The target is a DUF1858 domain-containing protein from the Terrabacteria group: MIEIDADATIYQIVKDYPVIKEIMVELGFKDILKPGLLQSVGRIMSINKGCSMKNIPIIEAQNVFKANGFYLRIQD

The starting binder is an antibody Fv with these heavy and light chains: VH: EVQLQQSGAELARPGASVKLSCKASGYTFTHAVVQWVKQRPGQGLEWIGAILMASGVARYIQNFKGKATLTADKSSSTAYMQLSSLASEDSAVYYCAREEVPPGGKVTYYWGQGTSVTVSS VL: DIVMTQSPASLSMAIGEKVTIRCITSTDVKNDVNWYQQKPGEPPKLLISEAKTLEPGVPSRFSSSGYGTDFVFTIENMLSEDVADYYCLQDLSPSWTFGGGTKLEIK

The two are predicted to dock like this:
Amino acid sequence: MIEIDADATIYQIVKDYPVIKEIMVELGFKDILKPGLLQSVGRIMSINKGCSMKNIPIIEAQNVFKANGFYLRIQD
Amino acid sequence: EVQLQQSGAELARPGASVKLSCKASGYTFTHAVVQWVKQRPGQGLEWIGAILMASGVARYIQNFKGKATLTADKSSSTAYMQLSSLASEDSAVYYCAREEVPPGGKVTYYWGQGTSVTVSS
Amino acid sequence: DIVMTQSPASLSMAIGEKVTIRCITSTDVKNDVNWYQQKPGEPPKLLISEAKTLEPGVPSRFSSSGYGTDFVFTIENMLSEDVADYYCLQDLSPSWTFGGGTKLEIK
Repeated sequence: MIEIDADATIYQIVKDYPVIKEIMVELGFKDILKPGLLQSVGRIMSINKGCSMKNIPIIEAQNVFKANGFYLRIQD
Repeated sequence: EVQLQQSGAELARPGASVKLSCKASGYTFTHAVVQWVKQRPGQGLEWIGAILMASGVARYIQNFKGKATLTADKSSSTAYMQLSSLASEDSAVYYCAREEVPPGGKVTYYWGQGTSVTVSS
Repeated sequence: DIVMTQSPASLSMAIGEKVTIRCITSTDVKNDVNWYQQKPGEPPKLLISEAKTLEPGVPSRFSSSGYGTDFVFTIENMLSEDVADYYCLQDLSPSWTFGGGTKLEIK
């Protein structure tokens, strides 16, 4: 299972594993994937911060990633 | 066209704090990013950090954690950087750069004129 | 943080000569290297993004190449207006980093 840091930037994660764009859509992160936004906003935003702002429980995000072969590492 | 206006030169004593501003005028988009760059006299460029105008989410290079604090006022299209515990090595020109991110469009970049900060005892 | 080692630190070139500046990154940054020009008293200006893409209005005598850890910036046929400081920047990682810069002068 591939490990992903929940505090890494969305841009870096998607650059490393392009399939994660589809996982992000499943979680409701559609805006950040629009042209230009991934390359700009995505260089600042993380899954952890994004989930917090969207009121998505981080455990829910972890389960979605796990179903797609990724372990979402959460630091306290 | 977007224009960036940075606040005026600062003269401060060691240990003080200053707050620099970077205001955009003209048409702006919801998803703007503001970056901050330091340049000491005769030295190279040093990236400090960046902030998302819409959310206030910021990132910093390690050397500036605790030194710089980035904030945003999206209603006035103004980004701020506060520098704390000023020392002689903080004497520099500080640039802001703004990335305007239109929905579905090409990112554009604008640079401010720079703000000089001088720390003297 | 990713270290960007830029060389040379200074370079004196005659008009019409080829300028070559290099950046080596401490880790793989893929194609996420940008090149900036800064003239005295001015803010930096972006010339090249994503390792090789010229920004609008940048003359074709400027070019760059590279991927991963080794990047090269080139000016063909140097002109007097090319006298400036040049910087590479990586923007892959969460904390962006500049190279140390190259001061380009006329010989």

Residues are numbered sequentially along each chain, and those without a heavy or light label belong to the target. The site is mostly helical and has two sides. The heavy chain covers a largely nonpolar stretch that includes Gly36, Leu37, Val41, Ile44 and Met53. The light chain faces a more polar group made up of Tyr11, Gln12, Lys15, Asp16 and Arg43.

All structures, and all verdicts on whether binding rises, falls or holds, come from computation rather than measurement. Each trial makes its substitutions in the baseline, the best design so far.

Trial 1 makes heavy L52F in CDR-H2, where the leucine rests against Val41 and Ile44. The calculation disfavors it. The phenylalanine keeps Val41 and reaches Met45 but gives up Ile44, which suggests that a flat ring fits this surface less well than a branched aliphatic side chain.

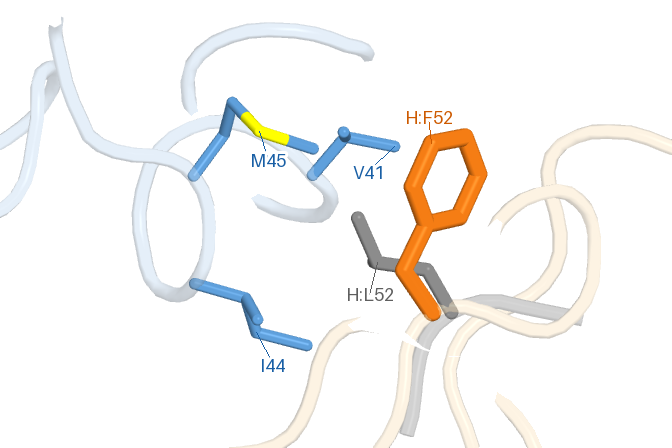
Heavy L52F beside Val41, Ile44 and Met45, with the old side chain gray, the new one orange and the target's residues blue. Each close-up shows one of several predicted models, with close polar atoms joined by dashes; the text follows the consensus of the predictions, so the two can differ.

Trial 2 pairs heavy L52F with heavy G105F, at a CDR-H3 glycine that only grazes Pro35. The predicted effect is negative. Heavy Phe52 again trades Ile44 for Met45, while heavy Phe105 merely brushes Gly36 and apparently offers too little to compensate.

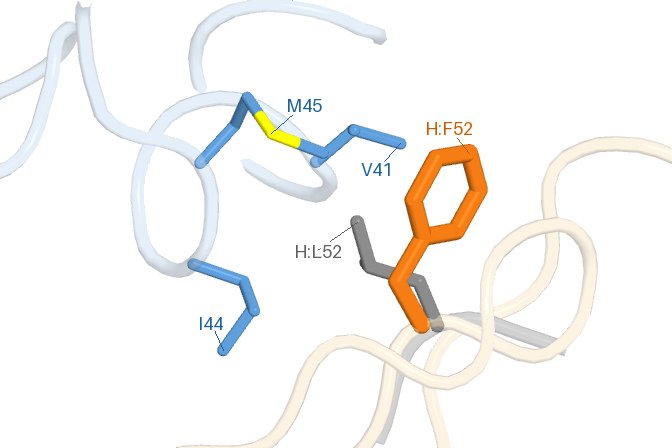
Heavy L52F with target Val41, Ile44 and Met45.

Trial 3 tests heavy V101L in CDR-H3, where the valine lies against Gly36 and Leu37. This is expected to hurt. The leucine has the same partners, but heavy Val107 loses touch with Gly36. The longer side chain may displace its neighbor without gaining anything itself.

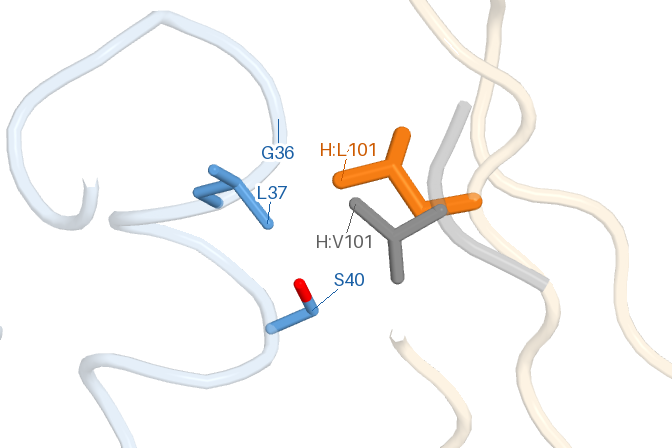
Heavy V101L with target Gly36, Leu37 and Ser40.

Trial 4 combines heavy G105V, at the glycine near Pro35, with light N31I, at a CDR-L1 asparagine that hydrogen-bonds to Lys15. The pair is disfavored. Heavy Val105 finds no lasting partner, light Ile31 hardly reaches Lys15, and light Leu92 loses that lysine too. Isoleucine cannot accept the lysine's hydrogen bond, a plausible cost, although neither substitution is tested alone.

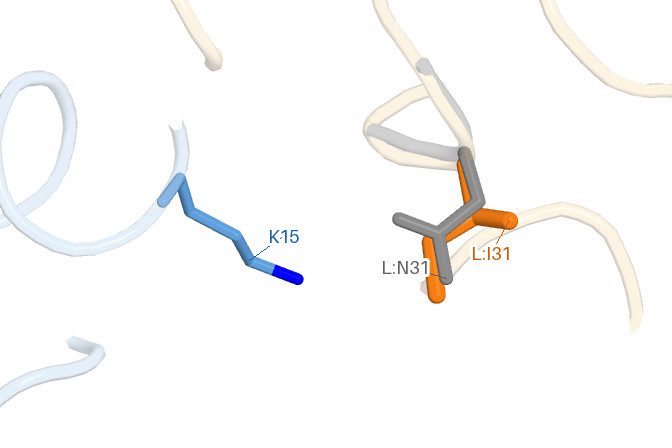
Light N31I with target Lys15.

Trial 5 introduces heavy R59N and light D32L. The CDR-H2 arginine hydrogen-bonds to the backbone of Asp7 and Ile44 and lies along Thr9 and Ile44. The CDR-L1 aspartate touches and hydrogen-bonds to Tyr11, and forms salt bridges with Lys15 and Arg43. The predicted effect is strongly negative. Heavy Asn59 keeps the Ile44 backbone bond and adds one to Lys49, but loses Asp7 and Thr9. Light Leu32 retains only nonpolar contact with Tyr11. New polar contacts nearby, including a salt bridge from heavy Glu99 to Arg43, seem unable to replace the two disrupted networks.

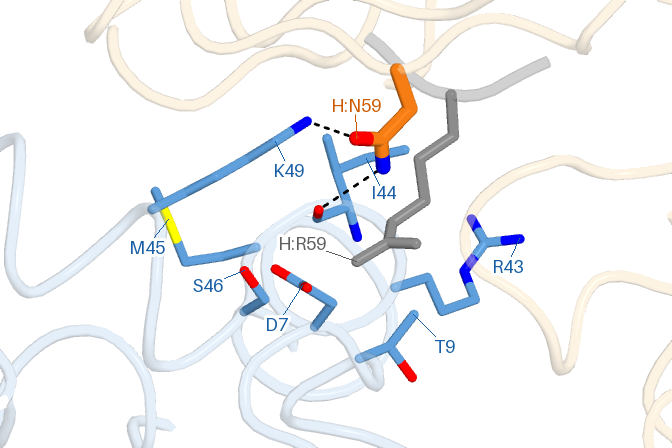
Heavy R59N with target Asp7, Thr9, Ile44 and Lys49.

Trial 6 makes light L92Y in CDR-L3, where the leucine touches Tyr11, Gln12 and Lys15. The calculation favors it, and it joins the baseline. The tyrosine leaves Tyr11, lies across Gln12, Lys15 and Asp16, and hydrogen-bonds to Asp16, while light Lys30 loses its salt bridge to that aspartate. A ring with a polar tip probably suits this surface because it can both cover side-chain carbons and bond to the carboxylate.

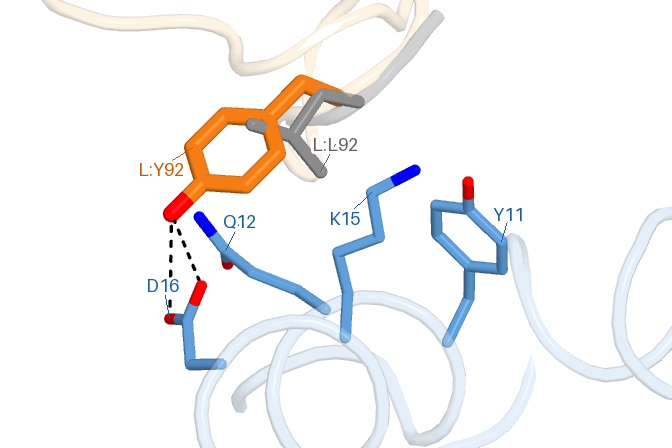
Light L92Y with target Tyr11, Gln12, Lys15 and Asp16.

Trial 7 joins heavy V107I, at a CDR-H3 valine touching Gly36, with light K30Y, at a CDR-L1 lysine lying against Lys15. Together they are expected to help, and both are carried forward. Heavy Ile107 extends its contact to Gln39 and Ser40. Light Tyr30 stays against Lys15 and hydrogen-bonds to Asp16, while light Tyr92 gains a hydrogen bond to Gln12. Fuller packing and the removal of a positive charge beside Lys15 could each contribute.

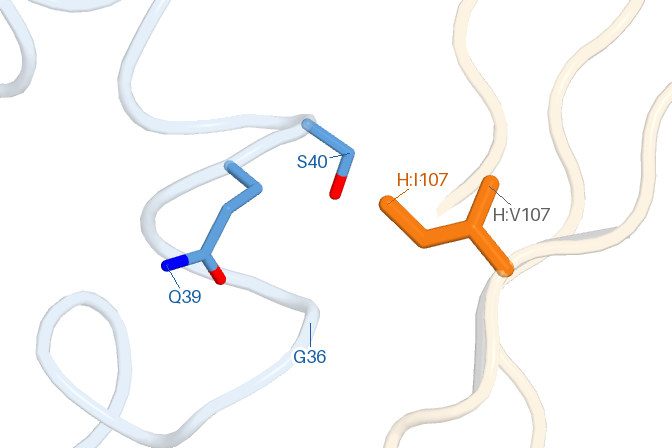
Heavy V107I with target Gly36, Gln39 and Ser40.

Trial 8 tries heavy V101L with heavy G105Y. The valine contacts Gly36 and Leu37, and the glycine skims Pro35 and Gly36. The predicted effect is negative. Heavy Tyr105 makes no persistent contact, and heavy Leu101 keeps the valine's partners while heavy Ile107 loses Gly36. This echoes trial 3 and strengthens the suspicion that leucine crowds the loop.

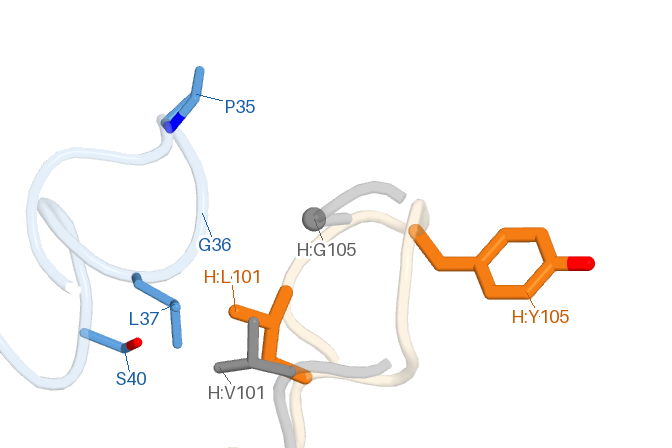
Heavy V101L and G105Y with target Pro35, Gly36, Leu37 and Ser40.

Trial 9 makes heavy R59H, at the arginine bonded to the Asp7 and Ile44 backbone, and light D91W. This CDR-L3 aspartate holds Arg43 through packing, a salt bridge and a backbone hydrogen bond. The calculation heavily disfavors the pair. Heavy His59 merely touches Ile44. Light Trp91 meets Tyr11, Gln39 and Arg43 without the polar bonds, and light Asp32 also loses its salt bridge to Arg43. Added bulk seems a poor exchange for these interactions, though the cost cannot be divided between the substitutions.

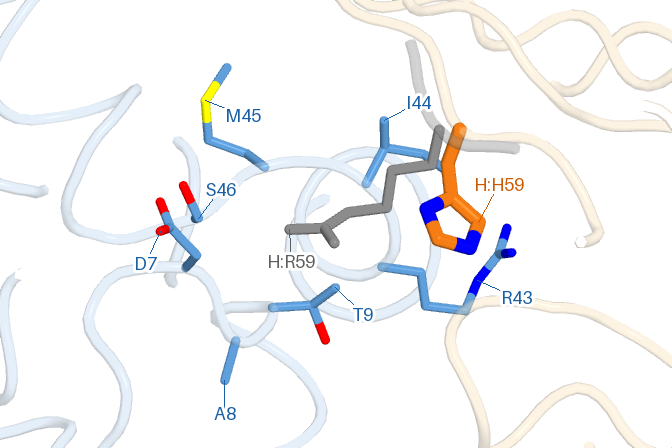
Heavy R59H with target Asp7, Thr9, Arg43 and Ile44.

Trial 10 tests light N31D, at the asparagine that hydrogen-bonds to Lys15. The predicted effect is neutral, so the baseline stands. The aspartate forms a salt bridge with the lysine. The stronger attraction may be offset by the cost of pulling a charged group away from water.

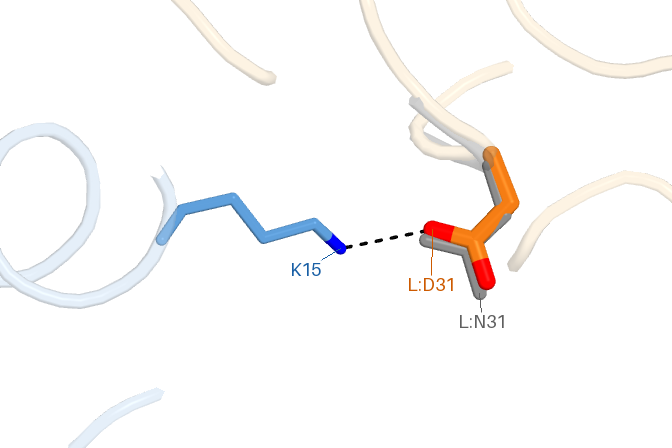
Light N31D with target Lys15.

Trial 11 combines heavy V57I and light P94N. The CDR-H2 valine sits at the fringe of Ile44, Met45 and Met53, and the CDR-L3 proline rests on Thr9 and Gln12. The calculation sees little difference, and neither is kept. Heavy Ile57 settles against Met45, Lys49 and Met53, while light Asn94 exchanges the proline's packing for a hydrogen bond to the Thr9 backbone. A gain and a loss may cancel, or both effects may be small.

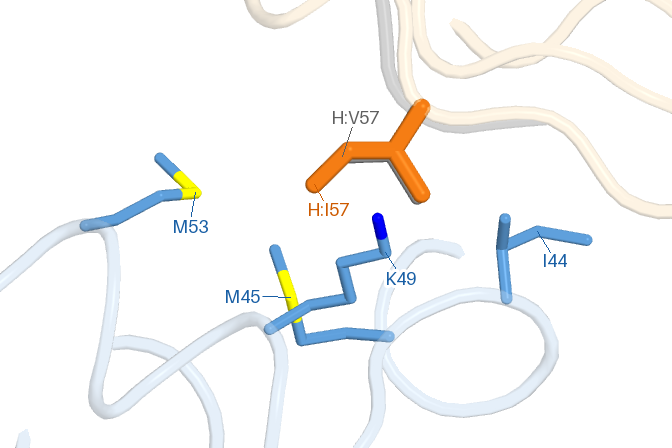
Heavy V57I with target Ile44, Met45, Lys49 and Met53.

Trial 12 makes light D32F, replacing the aspartate bonded to Tyr11, Lys15 and Arg43. It is expected to hurt badly. The ring touches Tyr11 and Lys15 but makes none of the polar bonds. Light Tyr30 and light Asn31 lose Lys15, and light Tyr92 loses its bond to Gln12. A bulky nonpolar group here appears to unsettle the surrounding network.

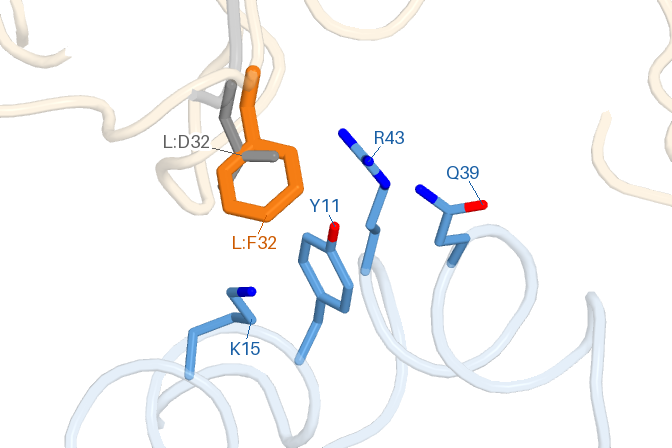
Light D32F with target Tyr11, Lys15, Gln39 and Arg43.

Trial 13 pairs heavy L52I, at the leucine against Val41 and Ile44, with light N31D, at the asparagine bonded to Lys15. Predicted binding is about the same, and the baseline is retained. Light Asp31 again forms its salt bridge. Heavy Ile52 adds Met45 and, unlike phenylalanine, keeps Ile44, which may be why it is tolerated.

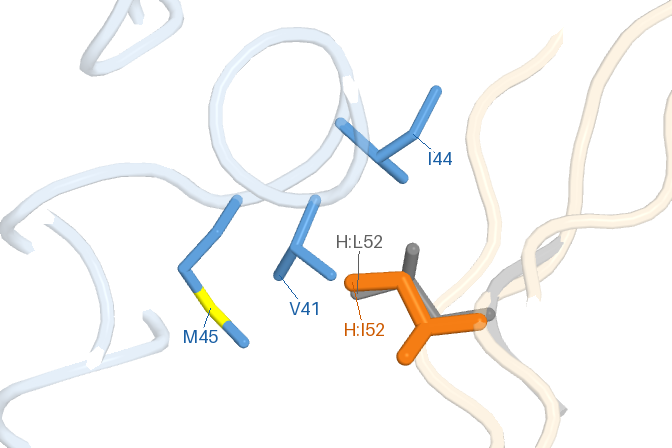
Heavy L52I with target Val41, Ile44 and Met45.

Trial 14 introduces heavy E99S, at a CDR-H3 glutamate that scarcely reaches Ser40, and light D32I, at the aspartate bonded to Tyr11, Lys15 and Arg43. The pair is strongly disfavored. The modelled complex is too uncertain for its contacts to be read. The result fits the other nonpolar replacements of light Asp32, but heavy E99S may share the responsibility.

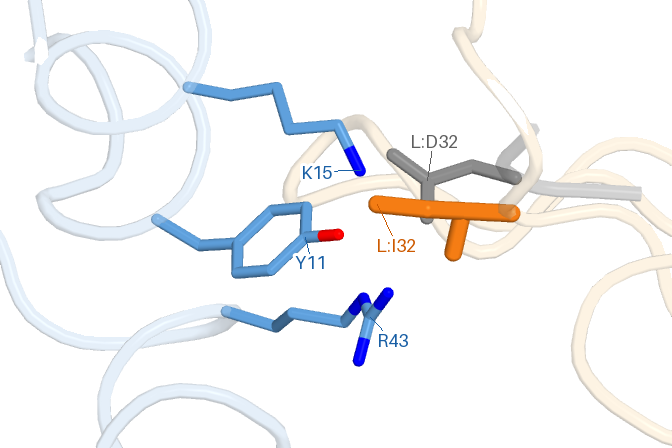
Light D32I, overlaid on the baseline's pose, with target Tyr11, Lys15 and Arg43.

Trial 15 takes the same aspartate, with its hydrogen bond and salt bridges, and makes light D32S. The calculation is essentially indifferent, and the aspartate stays. Serine gives up the salt bridges but preserves the hydrogen bond to Tyr11. Small size and the ability to make that bond therefore seem to matter more here than charge.

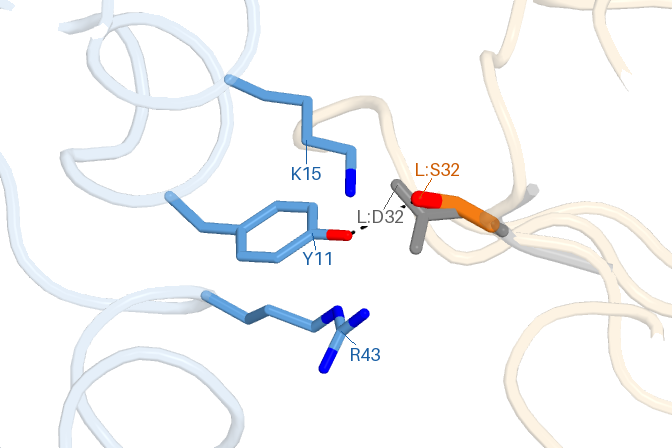
Light D32S with target Tyr11, Lys15 and Arg43.

Trial 16 combines heavy L52S, at the leucine covering Val41 and Ile44, with heavy G105Y, at the glycine near Pro35 and Gly36. The predicted effect is sharply negative, and no reliable binding arrangement emerges. Serine is probably too small and polar to cover the hydrophobic patch, although the tyrosine may also contribute.

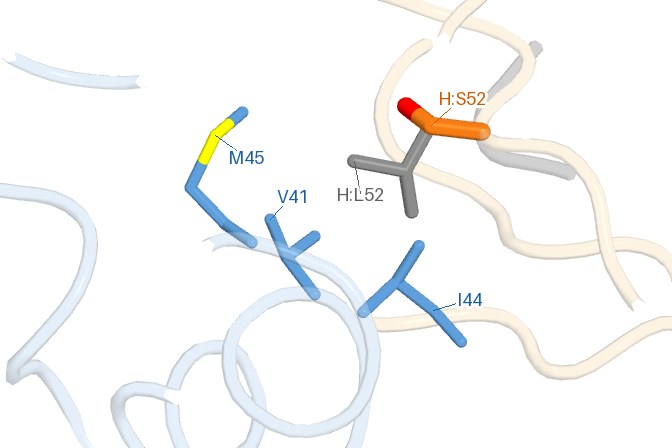
Heavy L52S, overlaid on the baseline's pose, with target Val41, Ile44 and Met45.

Trial 17 makes light Y92M, where the tyrosine spans Gln12, Lys15 and Asp16 and hydrogen-bonds to Gln12 and Asp16. This is expected to hurt. Methionine touches Tyr11, Gln12 and Lys15, as the original leucine did, and light Pro94 slips away from Thr9 and Gln12. The loss of the hydrogen bonds supports the idea that the tyrosine's hydroxyl matters.

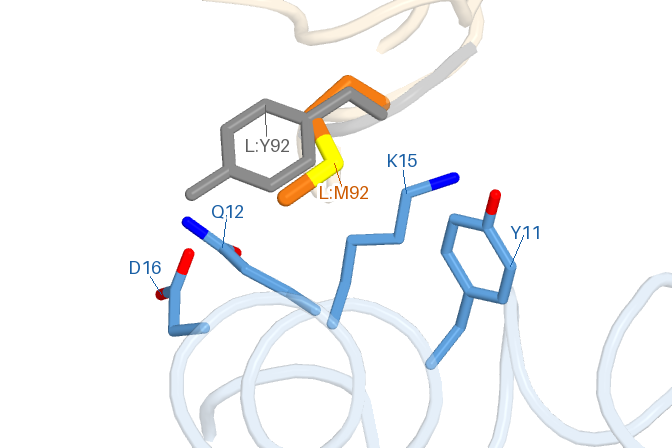
Light Y92M with target Tyr11, Gln12, Lys15 and Asp16.

Trial 18 brings together heavy H31N, at a CDR-H1 histidine touching Leu37, and heavy L52I, at the leucine against Val41 and Ile44. The calculation favors the pair, and both enter the baseline. Heavy Asn31 still touches Leu37, heavy Ile52 adds Met45, and heavy Val33 gains Val41. The latter two gains also appear in the neutral trial 13, which hints at a role for heavy H31N. However, it is never tested alone, and its contacts do not explain a benefit.

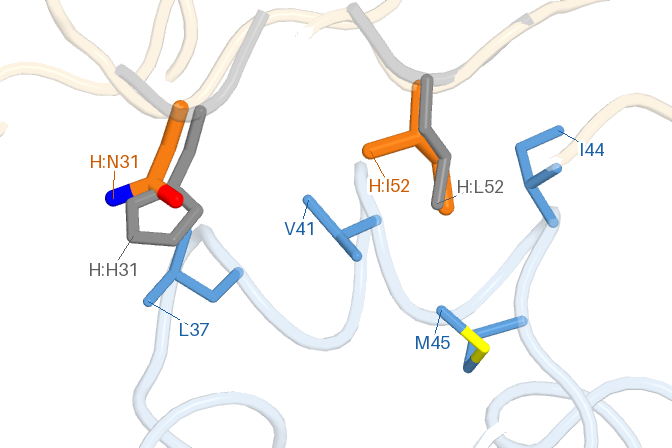
Heavy L52I and H31N with target Leu37, Val41, Ile44 and Met45.

The best design overall carries heavy H31N, L52I and V107I with light K30Y and L92Y. It has a confidently modelled interface and is predicted to bind far better than the start.

Its sequences are: VH: EVQLQQSGAELARPGASVKLSCKASGYTFTNAVVQWVKQRPGQGLEWIGAIIMASGVARYIQNFKGKATLTADKSSSTAYMQLSSLASEDSAVYYCAREEVPPGGKITYYWGQGTSVTVSS VL: DIVMTQSPASLSMAIGEKVTIRCITSTDVYNDVNWYQQKPGEPPKLLISEAKTLEPGVPSRFSSSGYGTDFVFTIENMLSEDVADYYCLQDYSPSWTFGGGTKLEIK

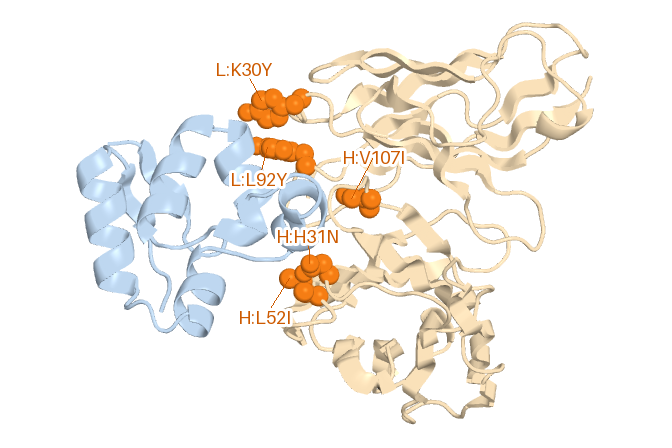
The whole final complex, with the target pale blue, the binder pale orange and the side chains that differ from the start as orange spheres.

On this target's nonpolar side, the predictions favor branched aliphatic residues of the right size: leucine or isoleucine at heavy 52 over Val41 and Ile44, valine at heavy 101 against Gly36 and Leu37, and isoleucine at heavy 107 reaching Gln39 and Ser40. Asparagine at heavy 31, beside Leu37, is favored only as part of a pair. Heavy Arg59, which reaches the target's backbone, and light Asp91, which holds Arg43, look worth keeping, though each is replaced only alongside another substitution.

On the polar side, the predictions favor tyrosines at light 92 and light 30 that combine packing with hydrogen bonds to Asp16, with the clearest evidence at light 92. They also favor asparagine or aspartate at light 31 for Lys15, and a small polar residue at light 32 for Tyr11. They argue against nonpolar residues at light 31 and especially light 32, methionine at light 92, phenylalanine or serine at heavy 52, and leucine at heavy 101. Added bulk at heavy 105 finds no firm partner and appears only in disfavored pairs.